Client: The target is an NHL repeat-containing protein from Rotaria sp. Silwood1: MSDAVYVADTWNNRIQKWSKNAQEGITVAGSSNGSYGYDAALLNNPVDIFVDTETGVLYIADTYNRRIQRWLPGALKGDTIVGGFDNDNPNTQMMIPVALTFDSEGNLFVTDINNHRVQKFALIDNTTCSSTSTGTLNILF

The starting binder is a nanobody: QVQLVESGGGLVQPGRSLRLSCAASGYTISGDQAAWYRQAPGKQRELVASINFLGQTYYADSVKGRFTISRDNGKNTVYLQMNSLKPEDTAVYYCNVGLLNYWGQGTQVTVSS

Predicted structure:
């Protein structure tokens, strides 16, 4: 993997990639002009990302859209892997994700500020498969 | 304690206009994102319009060109101007503010001849 840096450009509703020695970033998720939106090609106040350094896949806390989005390298839109306004899972409905990470086994952990907890999701992870949460671990602060 | 109070709903004929207001107390809305949602009987709550702290706006396709969201920071109030109302706009309209997900109790809009 190159030494690229990925930044959640929250107020411009996009994720930018800065390659080593780059003079400007490249928009890799969301809109380059900073527009926000609710569809799969746009982000709304994204505050955290995780990059799978082996595959280049992005995982984004798309906070005001109440979802975690996954973006494959070069994709023009993402997939919602957790949450969203129209999901019917009671553990993720109306979730407000503000942080995410993965453990060494590939489990996704999401900080959900609306429910004051960290949720754990098991993902079947490979570079070409879409996956969704299969479990939740609730830790109240 | 934060309160959001919606007002301005009512019964109107198709083609008429209404202006909804969402007055906030205990929370300053100018630094956050505000939105209007609606819920018709038997349906999921859906986003209608939003305005962020920079003043950028978003509208659902079903209301574009007919509805306008605005904010008066001096009155700590968010508005929804609804023009050219249709029967399918009949719903309870809810104000939603902020990262901390504050909601009002809703105001009924009924569009019927």
């Amino acid at each position: 993997m190159s030494d690229a840096v990925y930044v959640a450009d929250t107020w411009n509703n996009r994720i930018q990639k800065w390659s080593k020695n780059a003079q400007e970033g490249i928009t890799v998720a969301g809109s380059s002009n900073g527009s926000y939106g609710y569809d799969a090609a746009l982000l709304n106040n994204p505050v955290d990302i995780f990059v799978d350094t082996e595959t280049g896949v992005l995982y984004i806390a798309d906070t005001y859209n109440r979802r975690i989005q996954r973006w494959l390298p070069g994709a023009l839109k993402g997939d919602t892997i957790v949450g969203g306004f129209d999901n019917d899972n009671p553990n993720t409905q109306m979730m407000i994700p503000v942080a995410l990470t993965f453990d060494s086994e590939g489990n996704l952990f999401v900080t959900d500020i609306n429910n004051h907890r960290v949720q754990k999701f098991a993902l079947i992870d490979n570079t070409t498969c879409s996956s969704t949460s299969t479990g939740t671990l609730n830790i109240l602060f | 304690q934060v309160q959001l109070v919606e007002s301005g709903g009512g019964l109107v004929q198709p083609g008429r206009s209404l202006r909804l207001s969402c007055a906030a107390s205990g929370y300053t809305i100018s630094g956050d994102q505000a939105a209007w949602y609606r819920q018709a009987p038997g349906k999921q709550r859906e986003l209608v319009a939003s305005i962020n702290f920079l003043g950028q706006t978003y509208y659902a396709d079903s209301v574009k060109g007919r509805f306008t969201i605005s904010r008066d920071n001096g009155k700590n109030t968010v508005y929804l101007q609804m023009n050219s109302l249709k029967p399918e706009d009949t719903a309870v309209y809810y104000c939603n503010v902020g990262l901390l997900n504050y909601w009002g109790q809703g105001t009924q809009v009924t569009v019927s001849s």

What is the site like?

Consultant: It is mostly loops, which carry the target's aromatic Trp11, Tyr36, Tyr38 and Phe85 along with Asn44, Asp86, Ile96 and Asn114. A helix contributes Tyr64 and a strand Arg66. Numbering is sequential along each chain, with no antibody scheme. The structures and the direction of every binding change come from computation, and no measurement confirms them. Each round is compared with the baseline, the best design so far.

Client: What does Leu99→Lys in CDR3 do?

Consultant: It gives a predicted loss. A hydrophobic side chain becomes positively charged, but neither version has a reliable placement on the target, so contacts cannot explain the result.

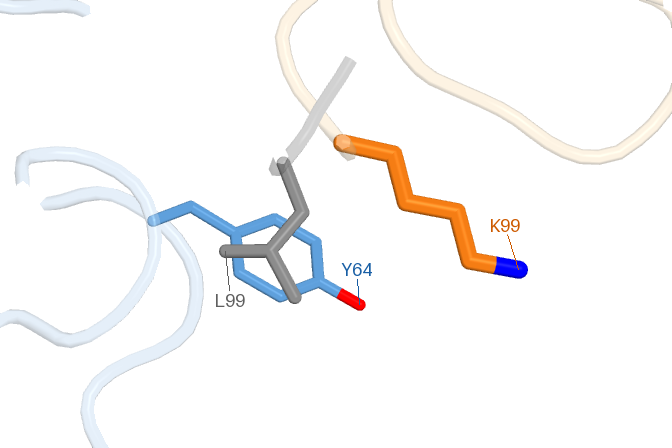
Leu99→Lys near target Tyr64, with the old binder laid onto the new pose, the old side chain gray, the new one orange and target residues blue. Here and below, any dashes link polar atoms that lie close in one sampled model; the text follows the consensus of the predictions, so the two can differ.

Client: And Tyr58→Arg in CDR2?

Consultant: Predicted affinity falls. An aromatic ring gives way to a flexible cation, again with no dependable pose to interpret. The starting design remains the baseline.

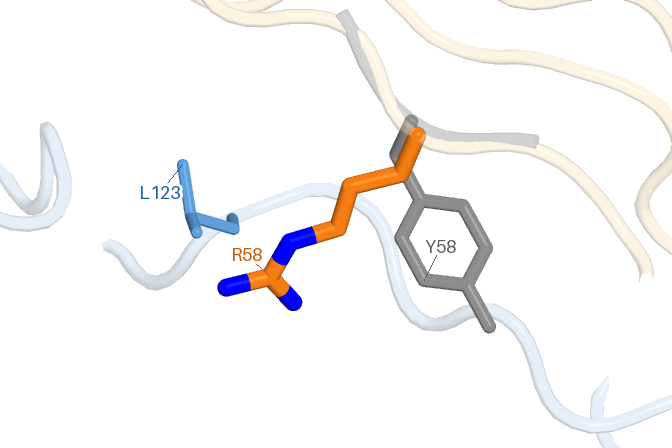
Tyr58→Arg near target Leu123, with the old binder laid onto the new pose.

Client: What about Leu54→Asn in CDR2?

Consultant: The modelled interaction gets stronger, and Asn54 enters the baseline. The nanobody now has a credible pose, although Asn54 makes no consistent contact with the target. A small polar residue may suit this loop better than leucine, but the contacts do not show why.

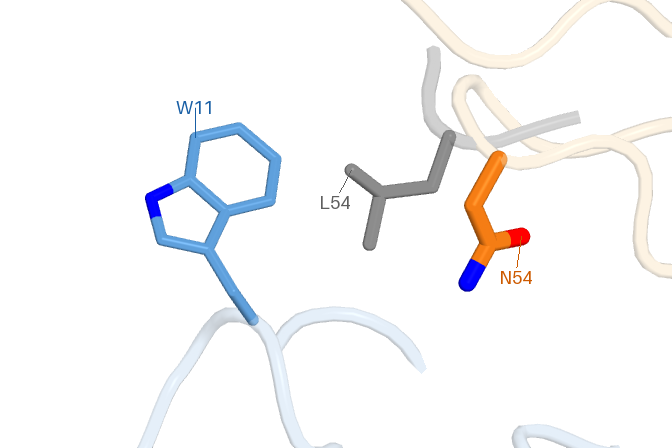
Leu54→Asn near target Trp11.

Client: How do Gln56→Arg and Tyr58→Asn in CDR2 fare with Leu100→Tyr in CDR3?

Consultant: They give a large predicted loss. In the baseline, binder Gln56 and Tyr58 both lie against target Tyr36 and form backbone hydrogen bonds to it, and Tyr58 also covers target Gly37 and Tyr38. Binder Leu100 has no stable contact. The variant cannot be placed reliably. Disturbed packing around target Tyr36 is a plausible cause, though this round isolates no substitution.

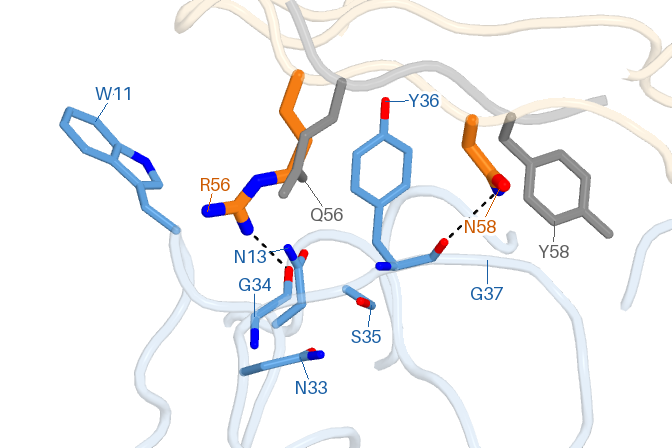
Gln56→Arg and Tyr58→Asn near target Trp11, Ser35, Tyr36 and Gly37.

Client: What about Gln33→Arg in CDR1, Ser50→Val in CDR2 and Leu99→Pro in CDR3?

Consultant: The combination is computed to be strongly unfavorable. Binder Gln33 rests against target Tyr36 and Tyr64 and hydrogen-bonds to Tyr38 and Asn44. Binder Ser50 hydrogen-bonds to target Tyr36 and Tyr38, while binder Leu99 meets target Tyr64 and Ile96. With all three replaced, no convincing pose remains. The added charge, the missing hydroxyl or the constrained backbone could each contribute.

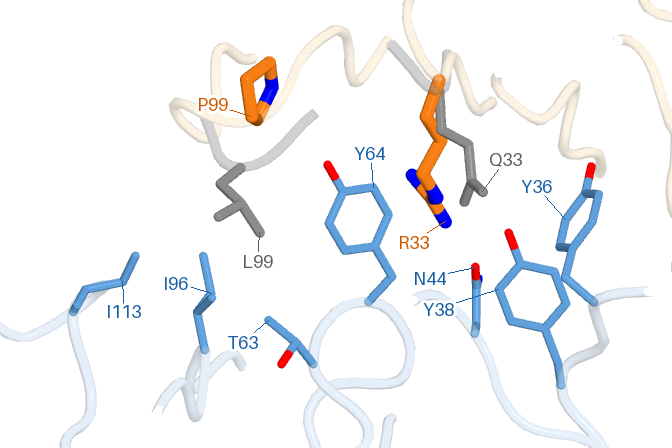
Gln33→Arg and Leu99→Pro, laid onto the earlier pose, near target Tyr36, Tyr38, Asn44, Tyr64 and Ile96.

Client: And Ser50→Leu alone?

Consultant: Predicted affinity falls sharply, and the placement becomes uncertain. Leucine has no hydroxyl to continue serine's side-chain hydrogen bonds with target Tyr36 and Tyr38, and its bulk probably crowds those rings.

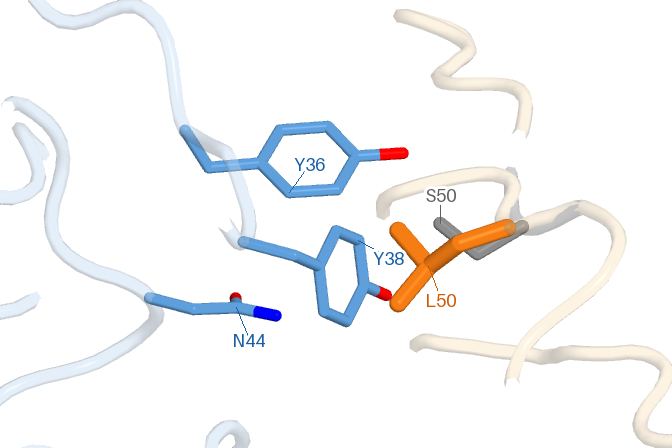
Ser50→Leu, laid onto the earlier pose, near target Tyr36, Tyr38 and Asn44.

Client: What happens with Leu99→Arg?

Consultant: It underperforms badly in silico. Leucine offers a nonpolar surface to target Tyr64 and Ile96, whereas the arginine variant has no trustworthy pose. A positive charge may be hard to accommodate there with the rest of CDR3 as it stands.

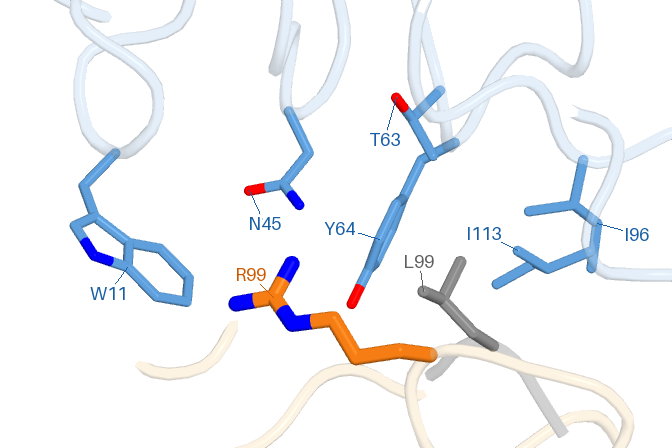
Leu99→Arg, laid onto the earlier pose, near target Thr63, Tyr64, Ile96 and Ile113.

Client: And Gln33→Ile in CDR1?

Consultant: The modelled interaction gets much weaker, with no clear pose. Isoleucine could in principle still lie against tyrosine rings, but it lacks the amide that bonds to target Tyr38 and Asn44. That suggests hydrophobic contact alone is not enough here.

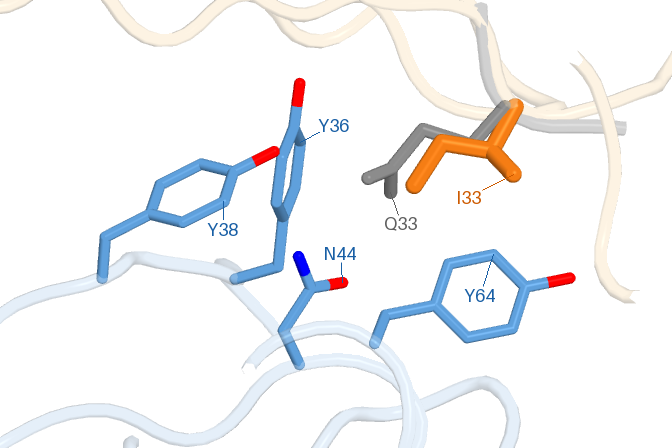
Gln33→Ile, laid onto the earlier pose, near target Tyr36, Tyr38, Asn44 and Tyr64.

Client: What does Gly98→Pro in CDR3 do?

Consultant: It brings a predicted gain, so Pro98 joins Asn54 in the baseline. Glycine only grazes target Tyr64, while proline sits against that ring and makes a backbone hydrogen bond to target Arg66. Proline adds nonpolar surface and restricts the backbone, which may hold the loop in a suitable shape.

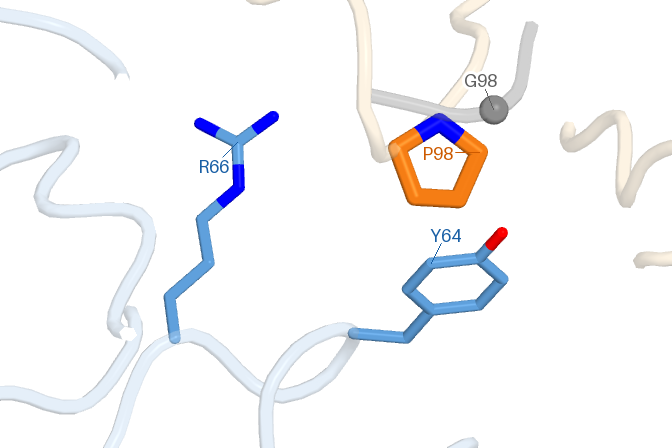
Gly98→Pro near target Tyr64 and Arg66.

Client: How about Phe53→Tyr and Tyr58→Asn in CDR2, with Asn101→Met in CDR3?

Consultant: That set is computed to be unfavorable. Binder Tyr53 keeps the contact with target Trp11. Binder Asn58 still meets target Tyr36 and bonds to its backbone, but does not reach Tyr38. Binder Met101 stays against target Asn114 while giving up the hydrogen bonds to it and to Arg66.

Elsewhere, target Tyr38 loses its hydrogen bonds with binder Gln33 and Ser50 and its packing with binder Leu47. Binder Asp32, Gln44 and Asn52 gain contacts with target Tyr64, Asp86 and Tyr36, respectively, apparently without making up the difference. No single substitution can be blamed.

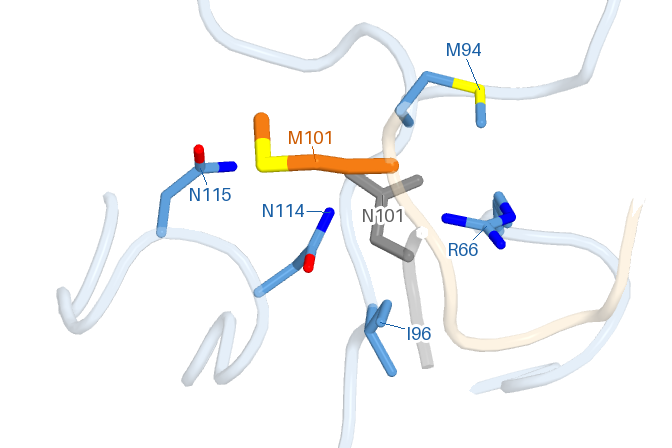
Asn101→Met near target Arg66, Ile96 and Asn114.

Client: What does Leu99→Lys do on the present baseline?

Consultant: The predicted loss is large. Leucine here leans on target Tyr64, and with lysine the nanobody has no well-defined placement. As with arginine, a cation seems poorly tolerated in this version of the loop.

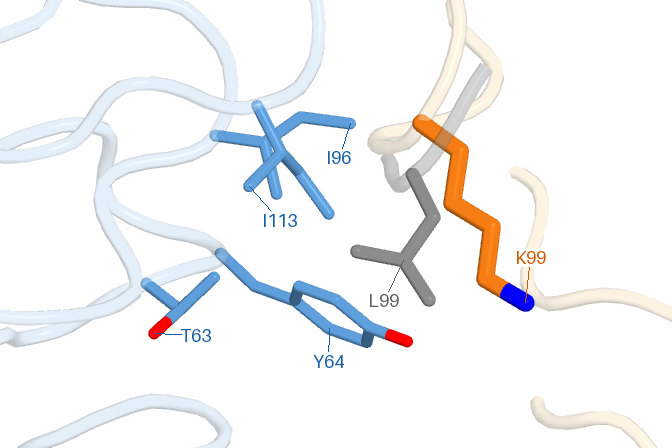
Leu99→Lys near target Thr63, Tyr64, Ile96 and Ile113.

Client: And Ala34→Val in CDR1?

Consultant: Predicted affinity is essentially unchanged, and the baseline keeps alanine. Neither residue engages the target consistently, which fits the lack of effect.

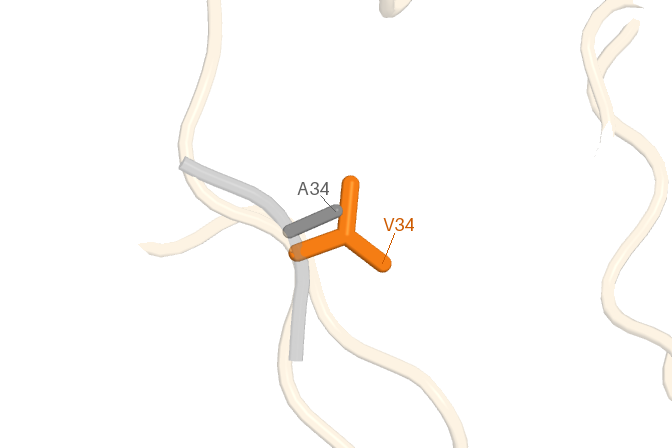
Ala34→Val, with no target residue close enough to be drawn.

Client: What about Phe53→Asn, Gln56→Arg and Asn101→Leu together?

Consultant: They underperform by a wide margin in silico, leaving no reliable pose. In the baseline, binder Phe53 lies against target Trp11, binder Gln56 against target Tyr36, and binder Asn101 bonds to target Arg66 and Asn114. The round removes an aromatic ring and two amides at once, so their effects cannot be separated.

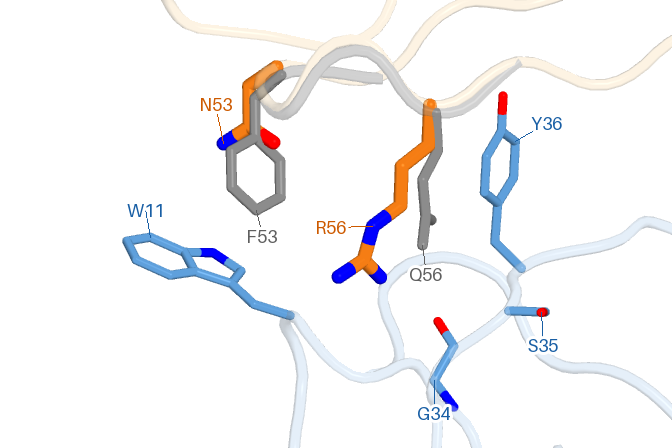
Gln56→Arg and Phe53→Asn, laid onto the earlier pose, near target Trp11, Gly34, Ser35 and Tyr36.

Client: And Ser50→Gly?

Consultant: Predicted affinity drops steeply, and the pose is again unresolved. Glycine cannot crowd anything, so bulk alone does not explain this position. Glycine, leucine and valine all lack the hydroxyl, which points to serine's hydrogen bonds with target Tyr36 and Tyr38 as the likely requirement.

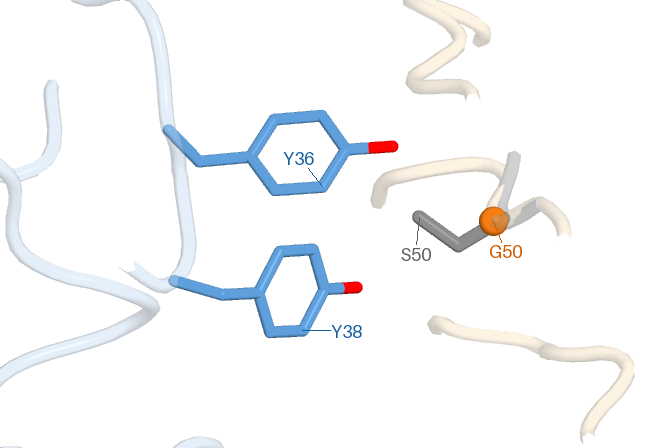
Ser50→Gly, laid onto the earlier pose, near target Tyr36 and Tyr38.

Client: How does Phe53→Ile fare?

Consultant: The modelled interaction gets weaker. Both residues contact target Trp11, but a flat aromatic ring probably fits the indole better than a branched aliphatic chain does.

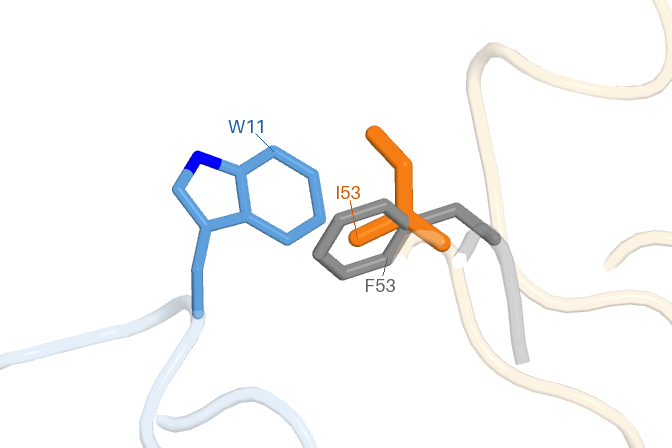
Phe53→Ile near target Trp11.

Client: What about Asn96→Glu, Leu99→Lys and Leu100→Tyr, all in CDR3?

Consultant: Predicted affinity rises, and all three enter the baseline. Binder Asn96 only brushes target Arg66, whereas Glu96 forms a salt bridge with it. Binder Lys99 lies against target Tyr64 as leucine does, presumably through its methylene groups. At binder position 100, a glancing contact with target Arg66 gives way to equally light ones with Ile96 and Asn114. Binder Gln44 and Tyr58 also gain packing against target Asp86 and Gly37, respectively.

Lys99 alone is a predicted loss in both earlier rounds, so context appears to matter. The glutamate may offset its charge, but no variant isolates that substitution.

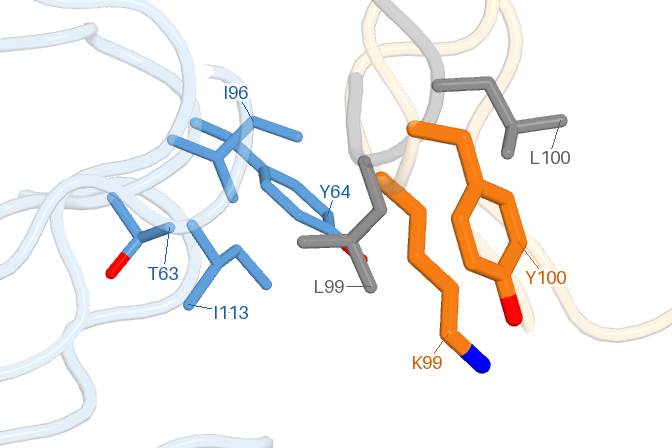
Leu99→Lys and Leu100→Tyr near target Thr63, Tyr64, Ile96 and Ile113.

Client: Which design is best overall?

Consultant: The one carrying Leu54→Asn, Asn96→Glu, Gly98→Pro, Leu99→Lys and Leu100→Tyr: QVQLVESGGGLVQPGRSLRLSCAASGYTISGDQAAWYRQAPGKQRELVASINFNGQTYYADSVKGRFTISRDNGKNTVYLQMNSLKPEDTAVYYCEVPKYNYWGQGTQVTVSS

It far outperforms the starting design in silico, with moderate confidence in its predicted interface.

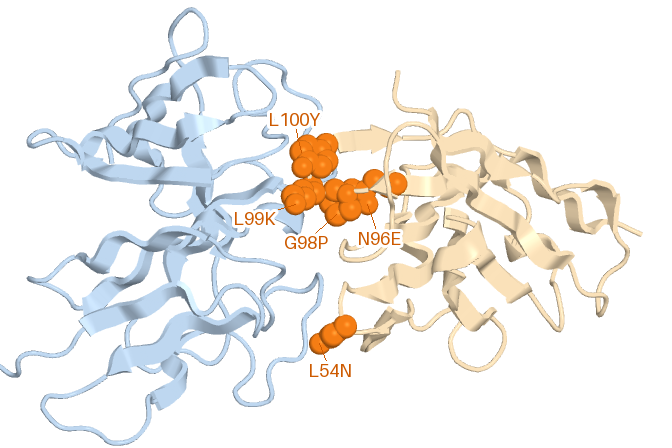
The whole final complex, with the target pale blue, the binder pale orange and the side chains that differ from the start as orange spheres.

Client: So what does this target want from a binder?

Consultant: The predictions favor a hydrogen-bonding network around target Tyr36 and Tyr38, with an amide at binder position 33 and a small hydroxyl at 50. Binder Gln56 and Tyr58 pack along the same target loop. An aromatic residue at binder position 53 suits target Trp11, proline at 98 suits target Tyr64, and asparagine is preferred to leucine at 54 despite making no lasting contact.

Target Arg66 is met by an acid at binder position 96 and an amide at 101, although both are varied only in combinations. In the binder's framework, Tyr37, Arg45 and Trp103 gather around target Phe85, while Gln44 meets target Asp86 and Leu47 meets target Tyr38. No round tests those positions.

The predictions disfavor removing the binder's polar groups at 33 and 50, giving up the rings at 53 and 58, and adding a positive charge at 99 on its own. Lysine there is part of a predicted gain only alongside Glu96 and Tyr100.